The target is a DUF3224 domain-containing protein. Its site is built mostly from β-strands, with an edge available for backbone pairing and an adjoining face rich in serine, threonine and glycine.

Target sequence: MSVHHGKEGEVVVGGSAVGELTSFTLETTGDVVESTQMSDGAKSFIAGRTSFSGTLEMHFDEADSVQTQLTAGASITFKLLPEGSSTGDRKFEGAGIITGMSVTQPLDGIVSRSVTFQGTDALTIGTE

Starting design, an 85-residue minibinder: PKQQQQQQQLQQLQQRQKKRKKKMKQQLKKLKKMIKKGKKSPKAQAQAKKIIAQLKKVQKIQEKQIKALKQPDPNVQTITFTFKK

Co-folded model of the target and the binder:
Amino acid sequence: MSVHHGKEGEVVVGGSAVGELTSFTLETTGDVVESTQMSDGAKSFIAGRTSFSGTLEMHFDEADSVQTQLTAGASITFKLLPEGSSTGDRKFEGAGIITGMSVTQPLDGIVSRSVTFQGTDALTIGTE
Amino acid sequence: PKQQQQQQQLQQLQQRQKKRKKKMKQQLKKLKKMIKKGKKSPKAQAQAKKIIAQLKKVQKIQEKQIKALKQPDPNVQTITFTFKK
């Protein structure tokens, strides 16, 4: 039982991890095919034709070269890693377009960047 | 309670898709303003037009997704991950 590994997630854009990432949301619609039942009850998904979209949340970092790529209209290849990048970790991949961004300064918080994306091709689900 | 939870999940996704469509409209409006605001550089205007064309492609995809969510049995999943607080 591993209770503490959820903190190592990341998002890779164009081969580099997004700096200061705080969360992501991934939404899918369409056919998602369960491909394998393992003897231990684990399940895996192989994407059929899937429409996907979502949001990236991060602390604003103007020095991070990956954050500067996340501009409206940009075509991006995403790799979303909720468990981190270790072998066997869950992975979601796909091509998409950045649809919007905003920068927010809360009264008593860190300046944050919120970025939305829209998938333009199928989402692939697997492991690293 | 199951039926109510499924309806809430679908309504939340529909609301998020509508918000994204609204944000897209705002971004397009911003880009059009930047082109008009005394932009004397033809290169900057051409790049802004390319971005507008890309975002218009997204608008068409978003409209299809919103329509698909009205189908009787949309296969919808939402995954959220939070890493730092």
């Amino acid at each position: 039982m591993s209770v503490h590994h959820g903190k190592e997630g990341e998002v890779v854009v164009g081969g580099s991890a997004v700096g200061e990432l705080t969360s992501f949301t991934l939404e899918t619609t369409g056919d998602v095919v369960e491909s394998t039942q393992m003897s231990d009850g684990a399940k895996s998904f192989i994407a059929g034709r899937t429409s996907f979209s979502g949001t990236l949340e991060m602390h604003f970092d103007e020095a991070d070269s990956v954050q500067t790529q996340l501009t409206a209209g940009a075509s991006i290849t995403f790799k979303l890693l909720p468990e981190g990048s270790s072998t066997g970790d869950r992975k979601f991949e796909g091509a998409g377009i950045i649809t919007g961004m905003s920068v927010t300064q809360p009264l008593d918080g860190i300046v944050s960047r919120s970025v939305t994306f829209q998938g333009t091709d199928a989402l692939t689900i697997g492991t690293e | 309670p199951k039926q109510q939870q499924q309806q809430q999940q679908l309504q939340q996704l529909q609301q998020r898709q509508k918000k994204r469509k609204k944000k897209m409209k705002q971004q397009l409006k911003k880009l059009k303003k930047m082109i008009k605001k005394g932009k004397k550089s033809p290169k900057a205007q051409a790049q802004a037009k390319k971005i507008i064309a890309q975002l218009k492609k997204v608008q068409k995809i978003q409209e299809k997704q919103i329509k698909a969510l009205k189908q009787p049995d949309p296969n919808v999943q939402t995954i959220t991950f939070t890493f730092k607080k």

The binder laid two helices against that face and paired a C-terminal strand with the target's edge, from Thr22 to Gly30. All structures and binding effects described here were computed, not measured.

## Variant 1

Gln17Ile/Arg20Met/Ile61Met/Lys84Glu was predicted to bind much more weakly than the starting design, with no reliable pose. In the first helix, Gln17 and Arg20 had both hydrogen-bonded to target Ser53, and Arg20 had formed a salt bridge with target Glu27. Nonpolar replacements cannot supply these bonds, a plausible cause, although four edits came together.

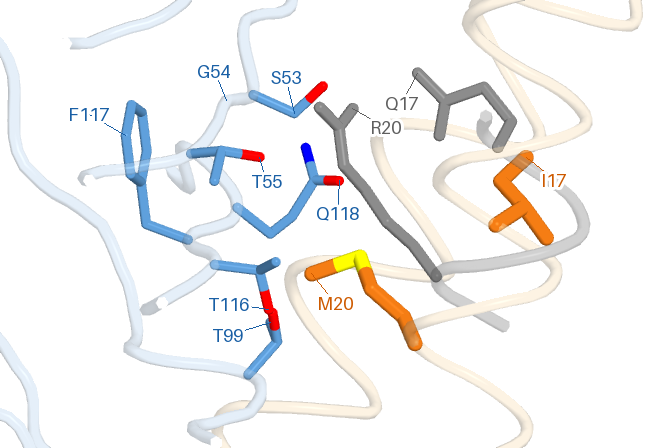
Arg20Met and Gln17Ile, laid onto the earlier pose near target Ser53, Thr55 and Gln118, with old side chains gray, new ones orange and target residues blue. Each close-up shows one of several predicted models, with close polar atoms joined by dashes; a bond that most other predictions lack is treated as absent in the text.

## Variant 2

Leu55Phe/Gln77Ser/Thr78Asn/Phe81Trp also gave much weaker predicted binding, and no dependable placement. Leu55, in the second helix, had rested on target Gly73, while Phe81, in the strand, had packed against target Phe24 and Pro82. Larger rings may have crowded either spot.

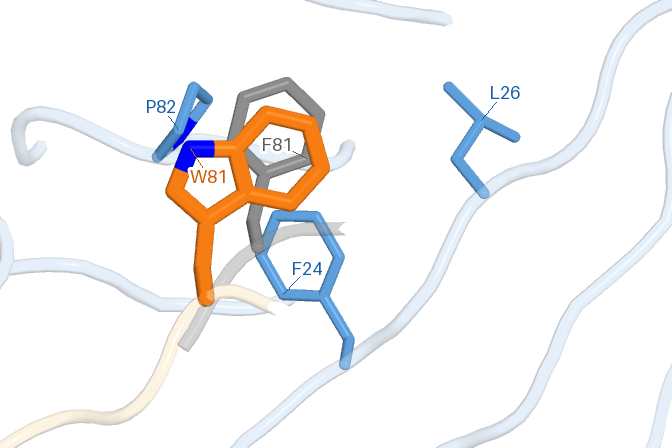
Phe81Trp beside target Phe24, Leu26 and Pro82.

## Variant 3

With Leu55Ser/Asn75Gln, predicted binding weakened and the pose became uncertain. Serine offers less surface to cover target Gly73. Asn75, in the loop before the strand, had used both backbone and side chain to bond to target Gly30, a geometry the longer glutamine may not reproduce.

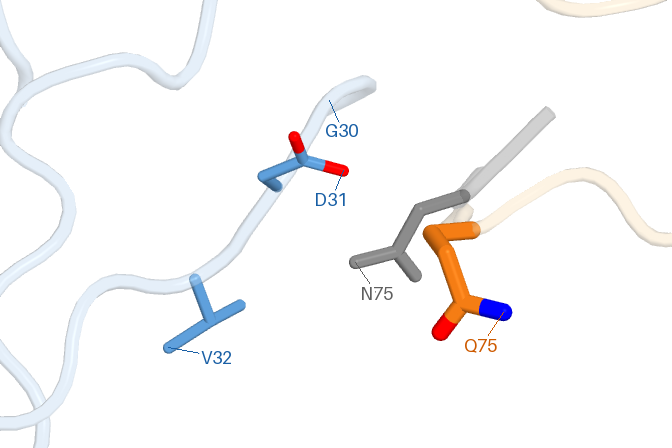
Asn75Gln near target Gly30, Asp31 and Val32.

## Variant 4

Gln17Arg/Leu55Ala/Asn75Glu/Ile79Ala was predicted to bind far more weakly and found no convincing pose. The alanines trimmed side chains that had packed on the target, Leu55 on Gly73 and Ile79 on Leu26 and Phe92. Glu75 would also bring a like charge near target Asp31. Any of these could have contributed.

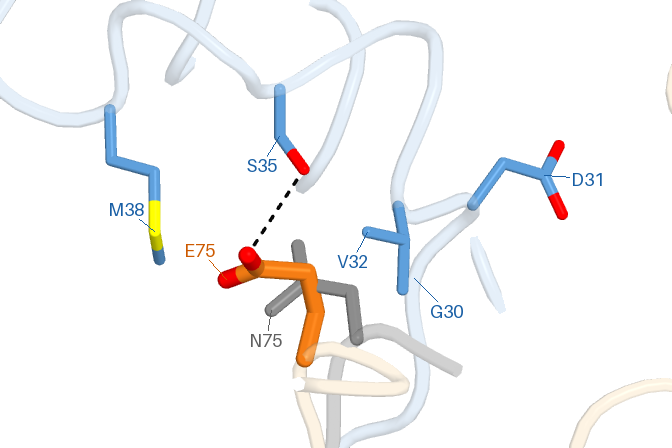
Asn75Glu with target Gly30, Asp31 and Val32.

## Variant 5

Predicted binding fell sharply with Gln27Ser/Ile61Gln, leaving no trustworthy complex. Binder Gln27 had only grazed the target, whereas Ile61 had packed against target Gln118 and Thr120. Losing that nonpolar contact seems the likelier cause.

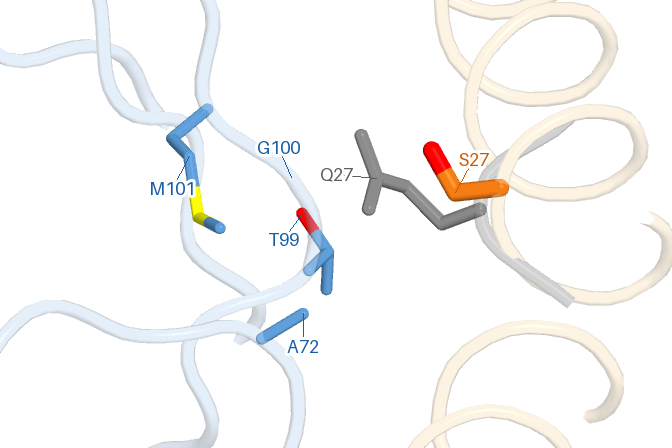
Gln27Ser, laid onto the earlier pose near target Ala72, Thr99 and Gly100.

## Variant 6

Lys23Ser/Asn75Leu/Gln77Met/Phe81Val was expected to bind much more weakly, again without a settled pose. Lys23 had made no lasting contact. However, leucine cannot make Asn75's side-chain bond to target Gly30, and valine would cover less of target Phe24 and Pro82, so the strand may have lost support at both ends.

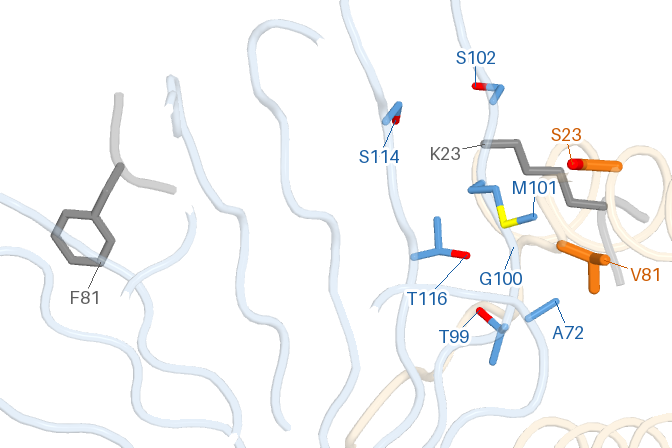
Phe81Val and Lys23Ser, laid onto the earlier pose, with target Thr99, Ser102 and Thr116 among the residues drawn.

## Variant 7

Leu13Phe/Gln27Asn/Gln54Asn/Val58Ala was predicted to bind more tightly and became the best design so far. Phe13 extended the first helix's packing from target Glu27 to Thr28 and Thr29. Both asparagines gained hydrogen bonds to the target's backbone, Asn27 at Thr99 and Asn54 at Gly73, with Asn54 keeping the bond to target Ser75. Ala58 gave up target Thr99 but still met Ile97 and Gln118.

Elsewhere, binder Gln65 gained a bond to target Ser53, and Leu69 packed on target Thr29. Shorter side chains may have let the helices settle closer, though no edit was isolated.

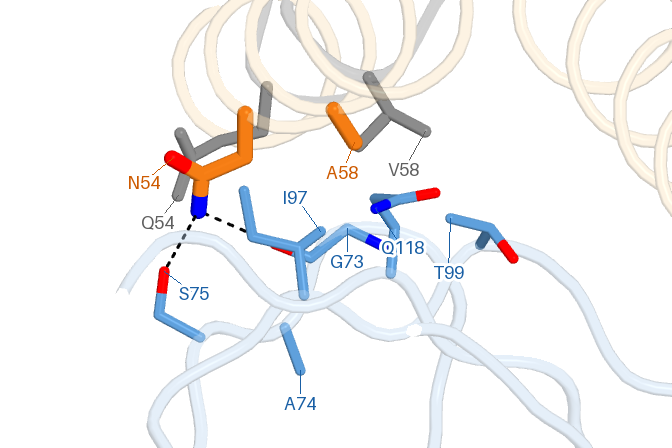
Gln54Asn and Val58Ala against target Gly73, Ser75, Ile97 and Gln118.

## Variant 8

Lys57Ala/Gln77Phe was predicted to bind far more weakly than the best design so far and could not be placed reliably. Alanine removed the long lysine chain that had lain on target Ile97. Gln77 had paired with target Thr28 through its backbone, which phenylalanine could also do, so the contacts do not explain any cost there.

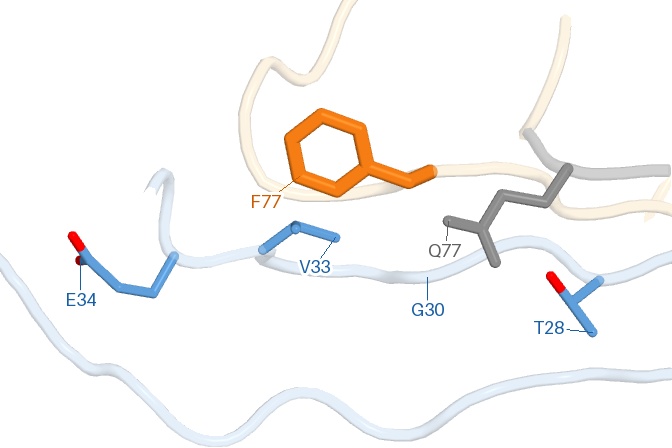
Gln77Phe, laid onto the earlier pose near target Thr28, Gly30 and Val33.

## Variant 9

A large loss in predicted binding followed Asn54Leu/Gln65His, and the pose was unresolved. Leucine cannot make Asn54's hydrogen bonds to target Gly73 and Ser75, and a rigid histidine ring may not reach target Ser53 as Gln65 had. Two polar anchors of the second helix were probably disturbed together.

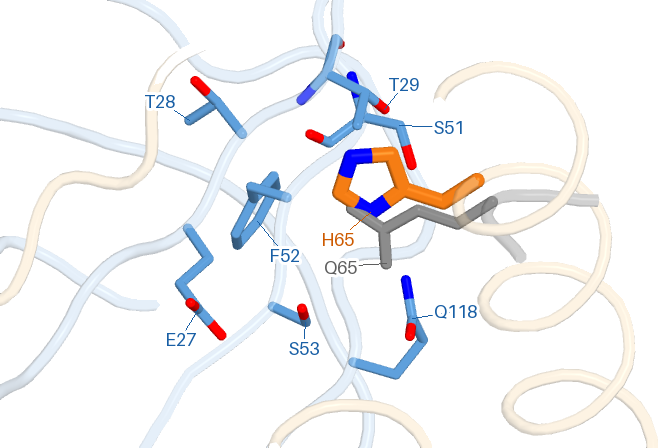
Gln65His, laid onto the earlier pose among target Thr29, Ser51, Ser53 and Gln118.

## Variant 10

Ile61Leu/Phe81Asn tightened predicted binding, and both edits were carried forward. Leu61 preserved the packing on target Gln118 and Thr120. Asn81 lost the contact with target His4 but kept the pairing with Phe24, still packed on Phe24 and Pro82, and added a hydrogen bond to Pro82's backbone. An aromatic ring was evidently dispensable here, perhaps because an amide could satisfy the nearby backbone. Binder Gln17 also gained a bond to target Gln118.

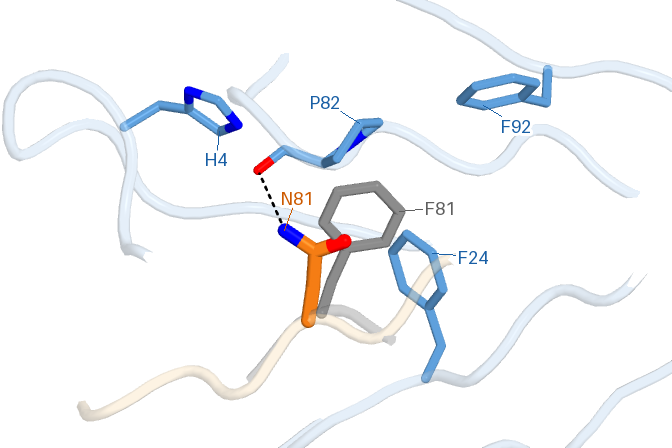
Phe81Asn among target His4, Phe24, Pro82 and Phe92.

## Variant 11

Phe13Ser/Gln65Glu/Asn75Asp/Lys84Tyr was predicted to bind much more weakly, with no credible pose. Serine removed the ring lying over target Glu27 to Thr29. Gln65 had bonded to target Ser51 and Ser53, and Asn75 to target Gly30 and Asp31. Turning these amides into acids removed hydrogen-bond donors and probably invited repulsion from target Glu27 and Asp31.

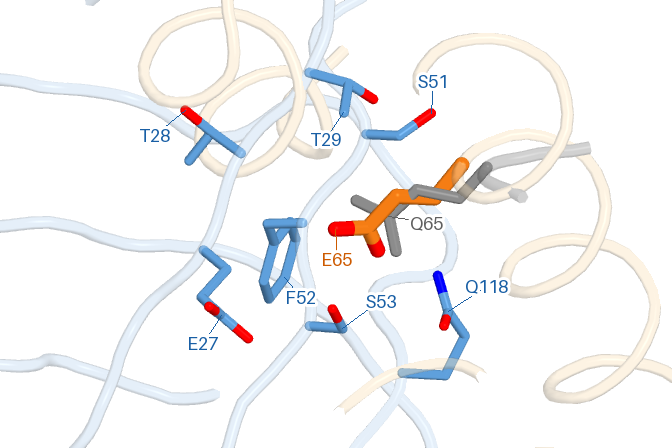
Gln65Glu, laid onto the earlier pose near target Glu27, Ser51 and Ser53.

## Variant 12

Ile51Met/Leu55Arg likewise left predicted binding far weaker and the placement unclear. Ile51 had only brushed target Ala72 and Gly73, while Leu55 had packed on that glycine. A long, charged arginine may fit poorly against a residue with no side chain to complement it.

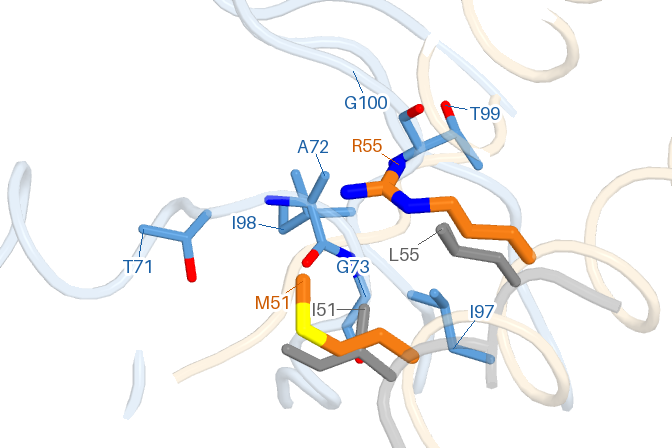
Leu55Arg and Ile51Met, laid onto the earlier pose by target Ala72, Gly73 and Ile97.

## Variant 13

Arg20Ser/Gln65Thr was predicted to bind more weakly. Ser20 lost arginine's salt bridge to target Glu27 and its bonds to target Ser53 and Thr55. Thr65 still reached target Thr29 and Ser51, but no longer Ser53. The pose shifted, with binder Asn75 and Gln77 now pairing with target Val32 and Gly30. Both new side chains were probably too short to sustain the polar network.

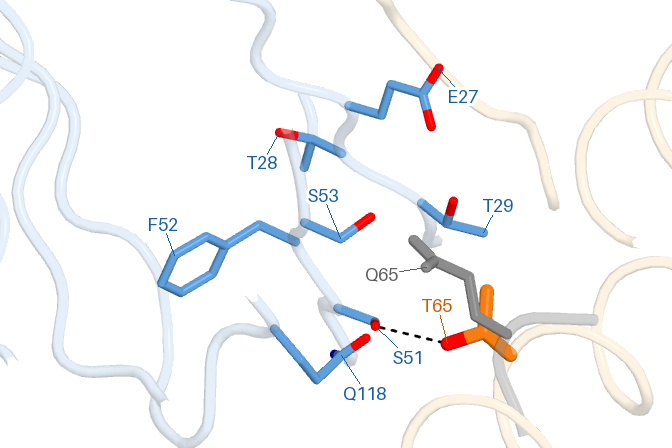
Gln65Thr near target Thr29, Ser51 and Ser53.

## Variant 14

Weaker binding was also predicted for Asn75Lys/Thr78Asn. Lys75 formed a salt bridge with target Asp31 but lost the side-chain bond to Gly30's backbone, while Asn78 kept threonine's contacts with target Glu27. Binder Gln17 and Gln62 both lost hold of target Gln118. The new charge pair apparently did not compensate.

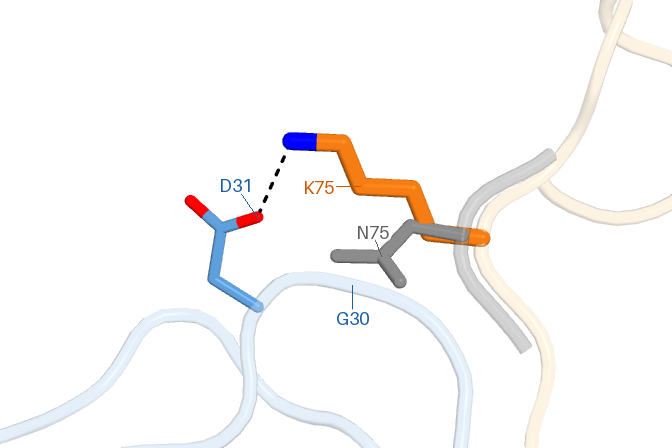
Asn75Lys beside target Gly30 and Asp31.

## Variant 15

Lys23Asp/Thr78Val was predicted to bind more tightly and became the best design so far. Neither new residue made more than a glancing contact, and Val78 gave up a hydrogen bond to target Glu27, so local contacts do not explain the gain.

The strand, however, now lay two residues out of its earlier register. Binder Ile79 paired with target Thr28, Phe83 with Phe24 and Lys85 with Thr22, while Lys84 paired with target His4 and Gly6. Binder Gln65 also gained a bond to the backbone of target Glu27, though Phe13 left target Thr28 and Thr29. Valine's preference for strands may have helped, but it was not tested alone.

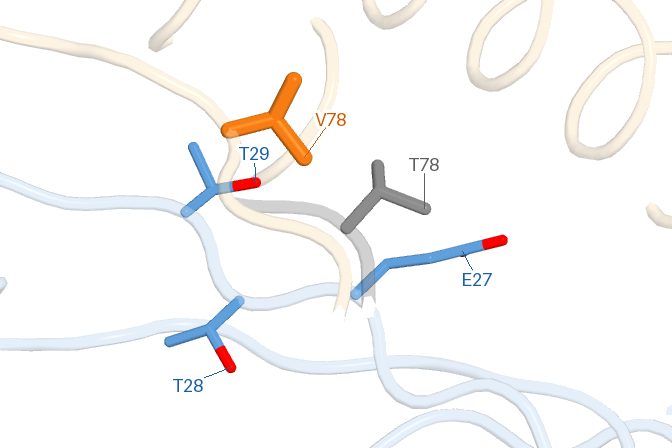
Thr78Val near target Glu27, Thr28 and Thr29, with the earlier binder laid onto this variant's pose.

## Variant 16

Gln17Asn/Gln62Ala weakened predicted binding. Both glutamines had only skimmed the target, near Ser53 and Gln118. Asn17 made no lasting contact, and Ala62 still brushed Gln118. Farther away, binder Lys84 lost its contacts with target His5 and Gly6, which these small local changes do not readily explain.

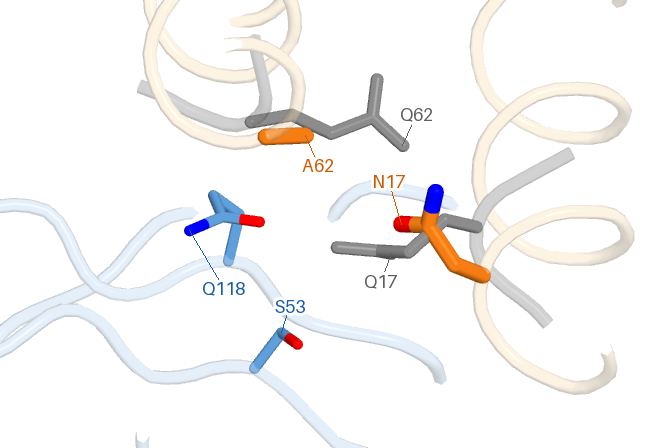
Gln17Asn and Gln62Ala near target Ser53 and Gln118.

## Variant 17

Ile79Leu/Lys85Asn was expected to bind more weakly. Leu79 packed on target Phe24 and Phe92 but paired with Leu26 instead of Thr28, a return to the earlier register. Asn85 lost the terminal lysine's contacts with target Lys7, Leu21 and Thr22. Releasing that end probably outweighed the added packing.

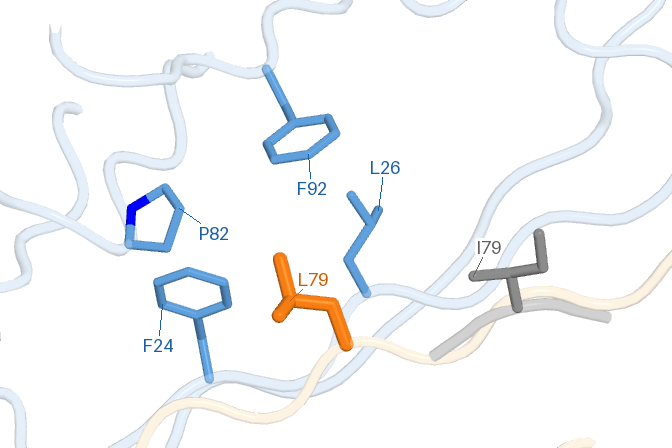
Ile79Leu among target Phe24, Leu26 and Phe92, with the earlier binder laid onto this variant's pose.

## Variant 18

For Gln65Met/Phe83Pro, the prediction was again weaker binding. Met65 kept the packing around target Ser51 but lost glutamine's hydrogen bonds to target Glu27, Thr29, Ser53 and Gln118. Phe83 had nestled among target His4, Leu21, Phe24 and Pro82. Proline, lacking both the aromatic ring and the backbone NH used in pairing, held no lasting contact. The pose shifted, and either edit could have been responsible.

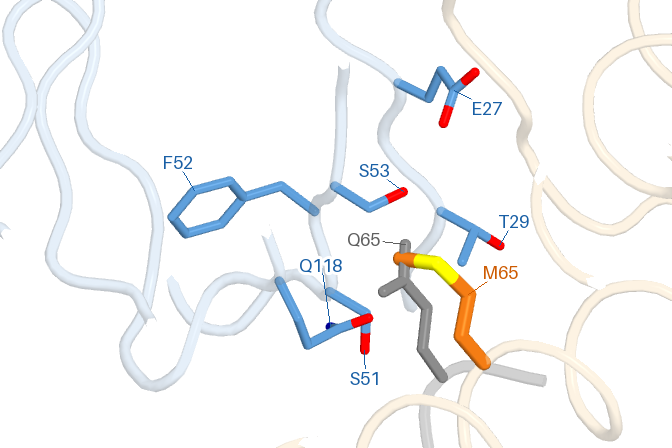
Gln65Met among target Glu27, Thr29, Ser53 and Gln118.

## Variant 19

Arg20Ser/Lys84Glu was predicted to bind much more weakly. Ser20 found a hydrogen bond to target Thr99 but gave up arginine's links to target Glu27, Ser53 and Thr55. Glu84 kept its pairing with target Gly6 while losing His4, His5 and Ser23. Helix and strand were probably loosened at once.

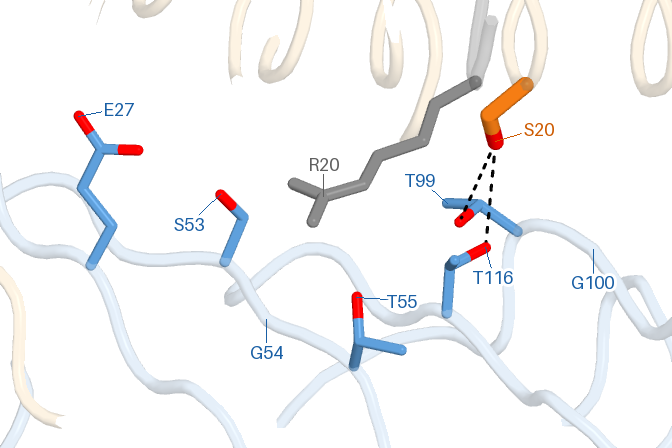
Arg20Ser near target Glu27, Ser53, Thr55 and Thr99.

## The resulting design

The overall best was variant 15, carrying Leu13Phe/Lys23Asp/Gln27Asn/Gln54Asn/Val58Ala/Ile61Leu/Thr78Val/Phe81Asn. It was predicted to bind much more tightly than the starting design, with a confidently modelled interface.

Final sequence: PKQQQQQQQLQQFQQRQKKRKKDMKQNLKKLKKMIKKGKKSPKAQAQAKKIIANLKKAQKLQEKQIKALKQPDPNVQVITNTFKK

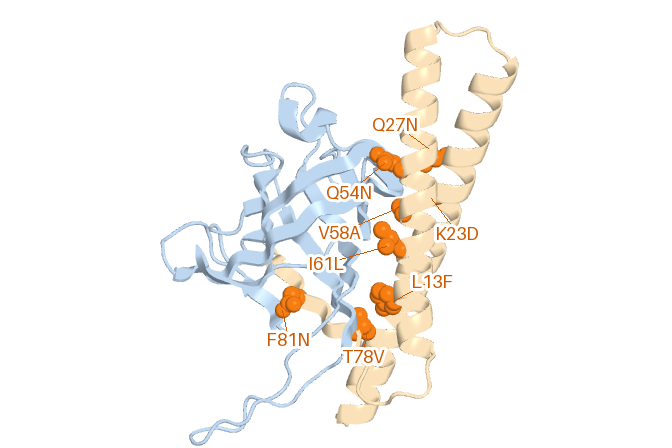
The whole final complex, with the target pale blue, the binder pale orange and side chains that differ from the start as orange spheres.

## What this target wants

The predictions favor a binder strand paired along the target's edge from Thr22 to Val32, with its end also engaging target Ser2 to Gly6. Binder position 83 suits an aromatic ring beside target Phe24 and Pro82, position 81 accepts asparagine, and lysines at 84 and 85 provide packing alongside their backbone bonds.

On the helices, the predictions favor long polar side chains at the center: Arg20 for target Glu27, Ser53 and Thr55, and Gln65 for the neighboring hydroxyls and backbone. Binder Asn54 supplies a short amide for target Gly73 and Ser75. Leu55, the chain of Lys57, a small Ala58 and Leu61 cover the patch formed by target Gly73, Ile97, Gln118 and Thr120.

Every variant that replaced binder Arg20, Leu55, Gln65 or Asn75 was predicted to bind more weakly, so these are best retained. Proline in the pairing strand and added acids near target Glu27 or Asp31 also look best avoided. Because edits always came in groups, each of these preferences remains an inference.